# Side-chain swaps in a minibinder against a flavin reductase-like protein

The target was a bacterial flavin reductase-like domain-containing protein.

Target sequence: MRNELPPENAYRILESGPIVLVSTRGADGRANLMTMGFHMMMQHEPPLVGAIIGPWDYSHQALSETGECVLAVPTVDLAETVVDIGNCSGDALDKFGHFGLTPVPAQTVDAPLVRQCWANLECRVVDDGWARRYNLWVLEVQRIWIDTARKETRLIHHQGDGRFSVDGDTLDLGERMTKWRHLMG

Starting binder sequence: GRRFFFGGEEPPRLTAEAFLDALEYLKERLDSDDPLVFAQGHNVARILLWNLKQRGREADAAELEAILAEPDHKVAHKKIVAFMARLAPNPLN

All structures and binding outcomes described here were computed, and none was measured in an experiment.

## E10P

The first mutant, E10P, was predicted to bind more strongly than the starting sequence. Glu10, in a loop near the binder's N-terminus, had rested against target Trp56. Proline kept that contact and also reached target Phe38. Elsewhere, binder Arg46 gained a hydrogen bond to the backbone of target Pro55 and a contact with target Trp56.

Proline's nonpolar ring probably suited these aromatic neighbours better than a carboxylate did, and its restricted backbone may have steadied the loop. This mutant became the parent sequence.

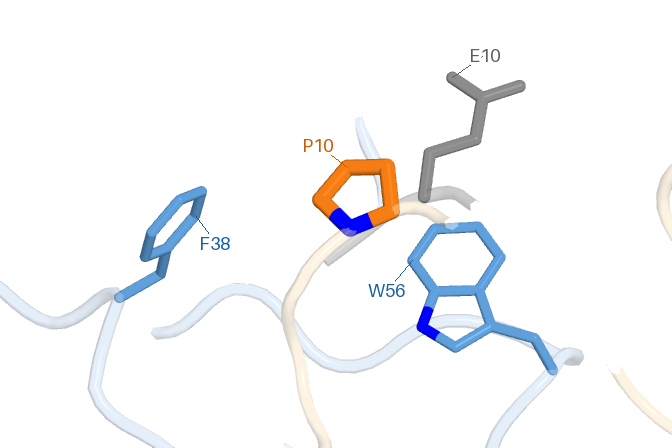
E10P beside target Phe38 and Trp56, with the old side chain in gray, the new one in orange and target residues in blue. The close-ups each come from a single predicted structure, whose polar contacts are dashed; some don't hold up in repeat predictions, and the text doesn't count them.

## A39L

Against the target, A39L made for a far worse predicted binder than the parent sequence. Ala39, in binder helix 2, had formed a backbone-to-backbone hydrogen bond with target Ser89 while nestling against target Ala92 and Leu93. The leucine mutant could not be placed reliably on the target. With the backbones so close, there was probably no room for a larger side chain. Alanine stayed.

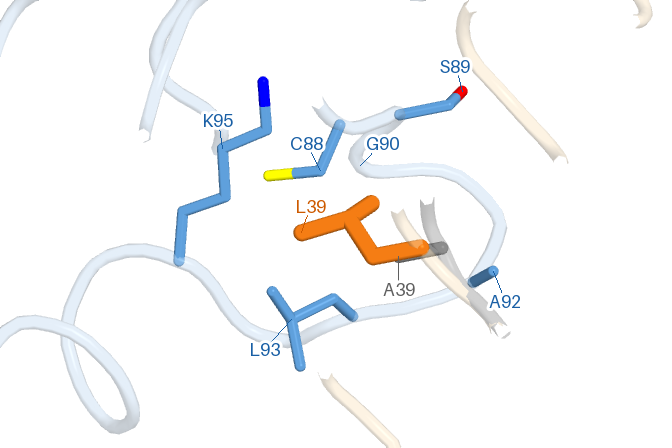
A39L laid onto the parent's pose, near target Cys88, Ser89, Ala92 and Leu93.

## E9F

Compared with the parent sequence, the binder carrying E9F showed a loss of predicted affinity. Like Glu9 before it, Phe9 in the binder loop touched target Phe38 and hydrogen-bonded through its backbone to target Trp56. Binder Phe6 picked up a contact with target Gly86, but binder Pro10 lost its contact with target Phe38. The new ring may have competed with the proline for that surface. The swap was dropped.

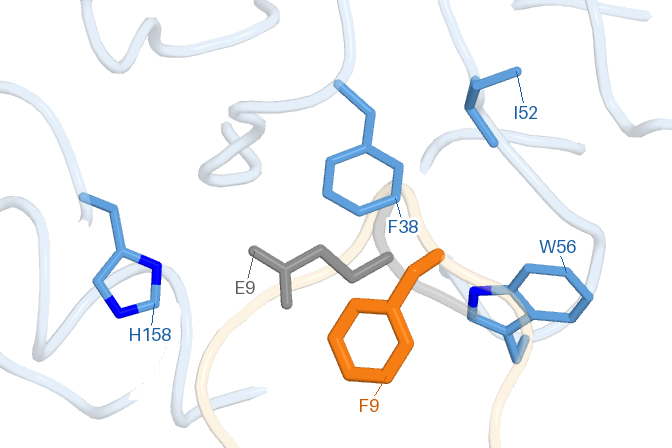
E9F with target Phe38, Ile52, Trp56 and His158.

## E9L/N43S

With E9L/N43S, affinity for the target was expected to decrease. Leu9 preserved the binder loop's contacts with target Phe38 and Trp56. In binder helix 2, Asn43 had lain along target Asn87, Cys88 and Ser89, and the shorter serine no longer reached Asn87. That gap may have mattered, but this mutant could not separate the effects of its two swaps. Neither was kept.

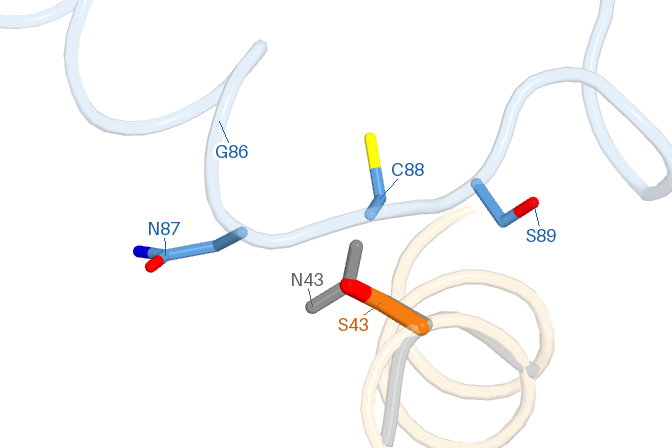
N43S alongside target Gly86, Asn87, Cys88 and Ser89.

## L36M

L36M came out of the predictions as a probable wash. Leu36, in binder helix 2, had contacted target Cys88 and His98. The longer, more flexible methionine held on to both and extended to target Asp84 and Phe99, while binder Ala39 gained a contact with target Cys88. The wider footprint brought no clear benefit, perhaps because ordering a flexible side chain carries a cost. The parent sequence kept leucine.

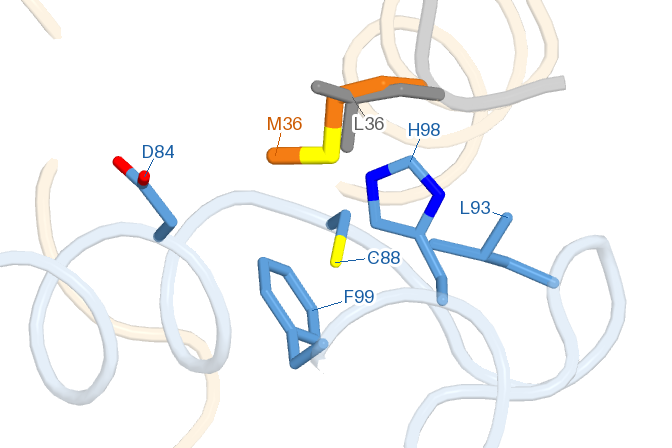
L36M among target Asp84, Cys88, Leu93, His98 and Phe99.

## R2K/Q40V

The R2K/Q40V mutant was predicted to bind about as strongly as the parent sequence. Neither arginine nor lysine at binder loop position 2 made a lasting contact with the target. Gln40, in binder helix 2, had only grazed target Asn87 and Cys88, and valine did the same. Both positions appeared peripheral, and the swaps were not carried forward.

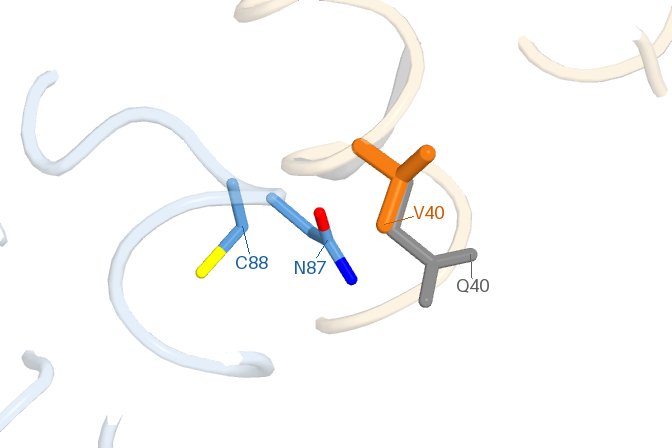
Q40V near target Asn87 and Cys88.

## H42R/V75A

H42R/V75A made for a better predicted binder against the target. In the parent sequence, His42 of helix 2 had leaned on target Ala92. Arginine traded this for a salt bridge with target Asp91, an acidic loop residue well matched to its long, positively charged side chain.

Position 75, in binder helix 4, had no persistent target contact as either valine or alanine. The salt bridge was therefore the likelier source of the gain, although this mutant did not isolate it. Both swaps joined E10P in the new parent sequence.

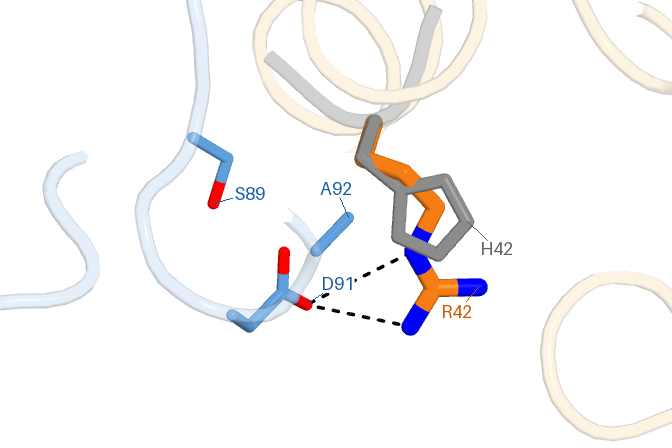
H42R with target Ser89, Asp91 and Ala92.

## A39G

Relative to the new parent sequence, the binder carrying A39G lost predicted affinity. Glycine preserved the backbone hydrogen bond from helix 2 to target Ser89, but the contacts with target Ala92 and Leu93 disappeared along with the methyl group. Glycine also tends to destabilize helices. Together with A39L, this suggested a shallow space that alanine filled, glycine left empty and leucine overfilled. Ala39 was retained.

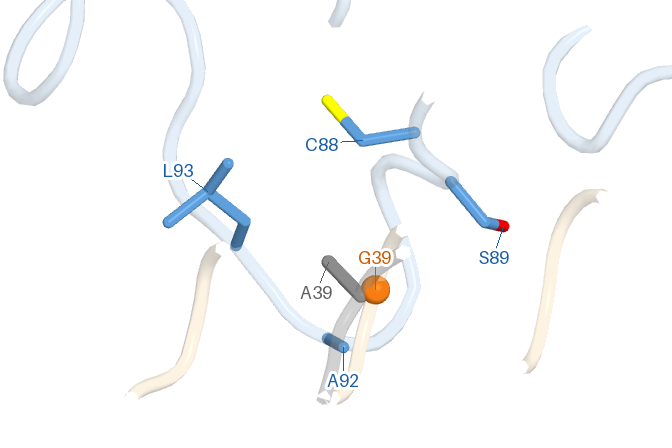
A39G facing target Cys88, Ser89, Ala92 and Leu93.

## N90R

With N90R, affinity for the target was expected to stay put. This position lay in a loop near the binder's C-terminus, where neither asparagine nor arginine engaged the target consistently. An added positive charge apparently offered little without a partner across the interface. The parent sequence was left unchanged.

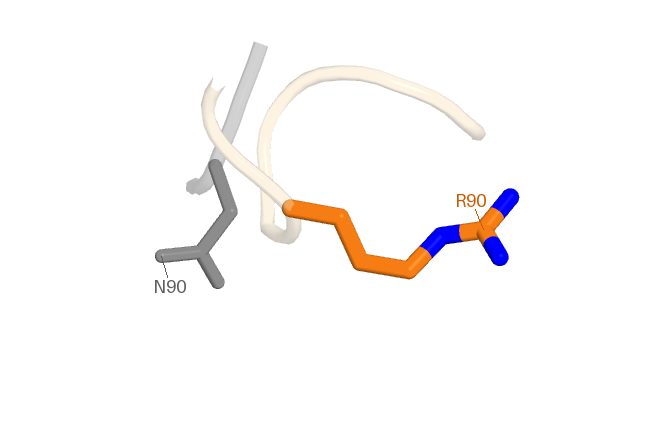
N90R in the binder, with no target residue close enough to be drawn.

## E9L

E9L on its own was computed to be a probable impairment. Leucine maintained the binder loop's contact with target Phe38 and added one with target His158, so the contacts did not explain the decline. Since phenylalanine had also fared worse here, glutamate's charge or its preference for water may have been useful. The result also suggested that E9L had contributed to the outcome of E9L/N43S. Glu9 stayed.

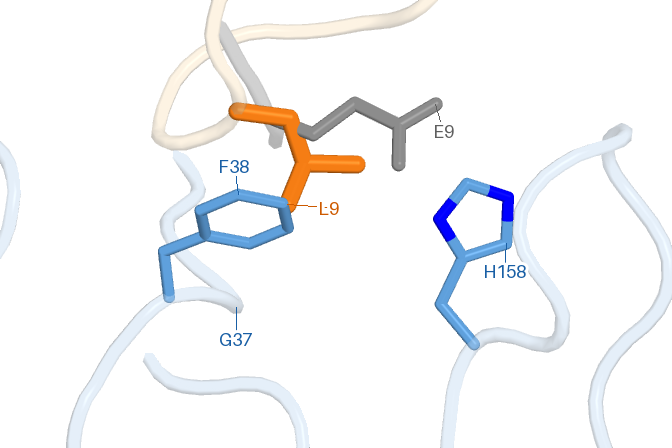
E9L next to target Gly37, Phe38 and His158.

## P10V/W50L

The P10V/W50L mutant was predicted to bind far more weakly than the parent sequence. In the binder loop, Val10 still touched target Trp56 but lost target Phe38. In binder helix 2, Trp50 had covered target Pro55 and Trp56, whereas leucine reached only Trp56.

The changes spread further. Binder Gly8 lost its backbone hydrogen bond with target Gly37, and binder Asn43 lost contact with target Ser89 while gaining a hydrogen bond to the backbone of target Gly86. Both swaps thinned the packing around target Trp56, so neither could be blamed alone, and both were discarded.

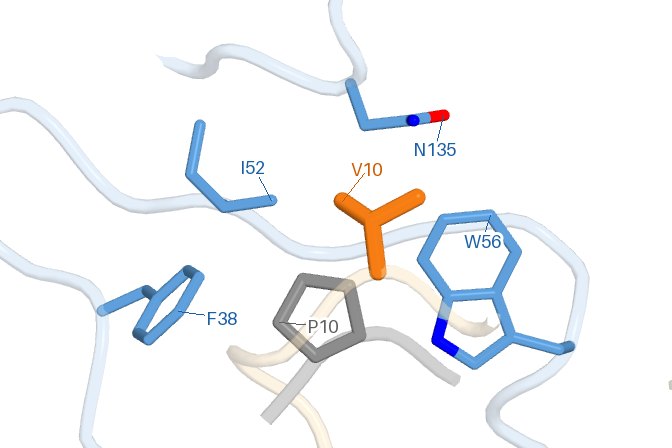
P10V with target Phe38, Ile52, Trp56 and Asn135.

## E9L/R42H

Against the target, E9L/R42H gave a far worse predicted binder. Binder Leu9 remained against target Phe38 and gained a backbone hydrogen bond to target Trp56. Restoring histidine in helix 2 replaced the salt bridge to target Asp91 with the earlier contact to target Ala92.

The decline was larger than with E9L alone on the same parent. Because binder Ala75 was present in both mutants, the comparison supported Arg42 as the useful part of H42R/V75A. The parent sequence stood.

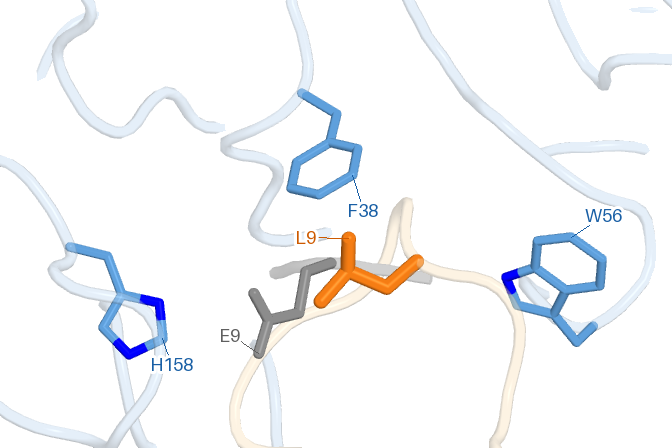
E9L near target Phe38, Trp56 and His158.

## P10F/Q40G

In comparison with the parent sequence, the binder carrying P10F/Q40G showed a large loss of predicted affinity. Binder Pro10 had fitted against target Phe38 and Trp56, and binder Gln40 had brushed target Asn87 and Cys88. No dependable bound arrangement emerged for the mutant, so its contacts could not be read. Phenylalanine may have crowded the loop, glycine may have loosened helix 2, or both. Neither swap was adopted.

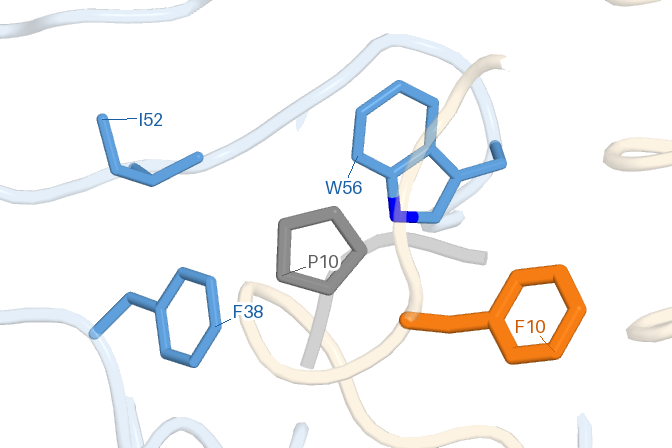
P10F beside target Phe38, Ile52 and Trp56.

## W50G

With W50G, affinity for the target was expected to fall sharply. Removing the indole ring from binder helix 2 abolished this position's contacts with target Pro55 and Trp56. Binder Glu9 gained a backbone hydrogen bond to target Trp56, but the bond between binder Gly8 and target Gly37 was lost again. This single swap pointed to the importance of Trp50, whose broad ring may also have helped keep the binder loop seated. Tryptophan was kept.

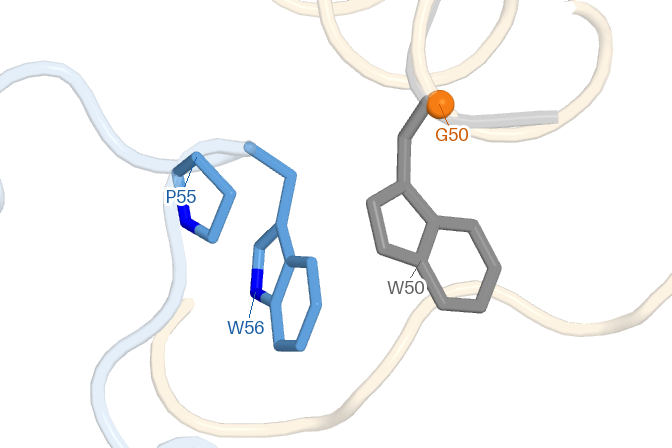
W50G opposite target Pro55 and Trp56.

## R2H/W50M

For R2H/W50M, the prediction was a probable impairment, and a large one. Binder loop residue Arg2 had only skimmed target Asn87 in this parent, and histidine made no stable contact. Met50 in helix 2, like leucine earlier, reached target Trp56 but not Pro55. Binder Gly7 and Glu9 gained backbone hydrogen bonds to target Thr35 and Trp56, respectively, while binder Gly8 lost its bond to target Gly37.

Every mutant lacking Trp50 had lost both that bond and the Pro55 contact, making W50M the likelier cause, though R2H was not tested alone. Both swaps were dropped.

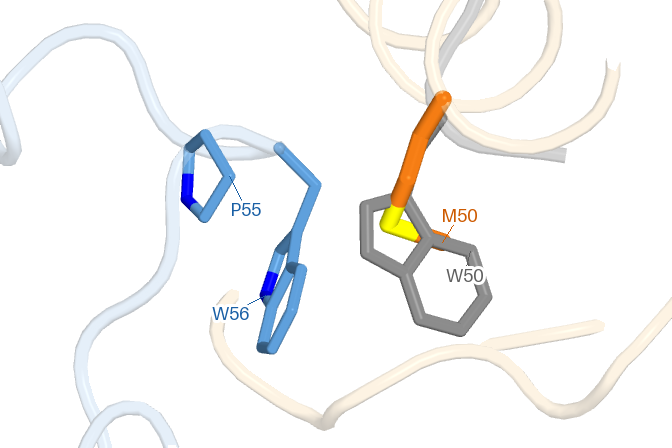
W50M with target Pro55 and Trp56.

## E10P/H42R/V75A

The best design overall carried E10P/H42R/V75A. It was predicted to bind far better than the starting sequence, and its interface was modelled with confidence.

Final binder sequence: GRRFFFGGEPPPRLTAEAFLDALEYLKERLDSDDPLVFAQGRNVARILLWNLKQRGREADAAELEAILAEPDHKAAHKKIVAFMARLAPNPLN

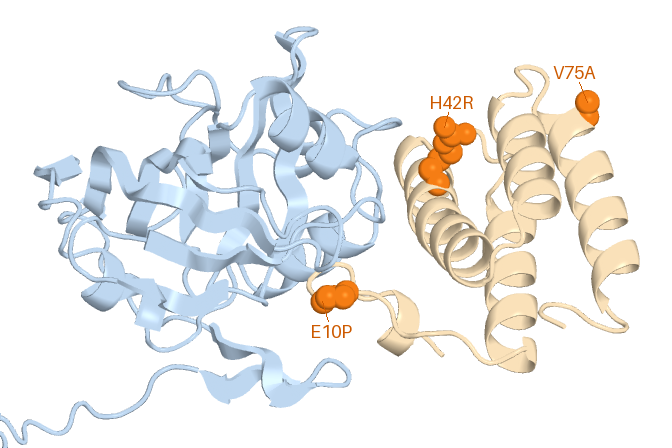
The whole final complex, with the target in pale blue, the binder in pale orange and the E10P/H42R/V75A side chains as orange spheres.

Around target Phe38, Pro55 and Trp56, the predictions favored rings: a compact proline at binder position 10 and a broad tryptophan at 50, with binder Pro11 also against Trp56. Glutamate was preferred at binder position 9. In the same loop, Gly8 hydrogen-bonded to the backbone of target Gly37, and Phe6 sat among target Thr35, Val83, His158 and Phe164. Binder positions 6, 8 and 11 were never varied, so their preferences remained unknown.

Along target Asn87 to Leu93, the predictions favored a closely fitting helix, with a small alanine at binder position 39 and an arginine at 42 to pair with target Asp91. Binder Arg46, also never varied, formed its own salt bridge to Asp91 and lay against target Trp56, Asp57 and Tyr58. Binder Leu36, Phe38 and Asn43 completed this face, and methionine served about as well as leucine at 36.

The predictions argued against enlarging or removing the side chain of binder Ala39, placing a large hydrophobic residue at 9, replacing Trp50 or giving up the Arg42 salt bridge. Valine and phenylalanine at binder position 10 also looked unfavorable, though each was tested only alongside another swap.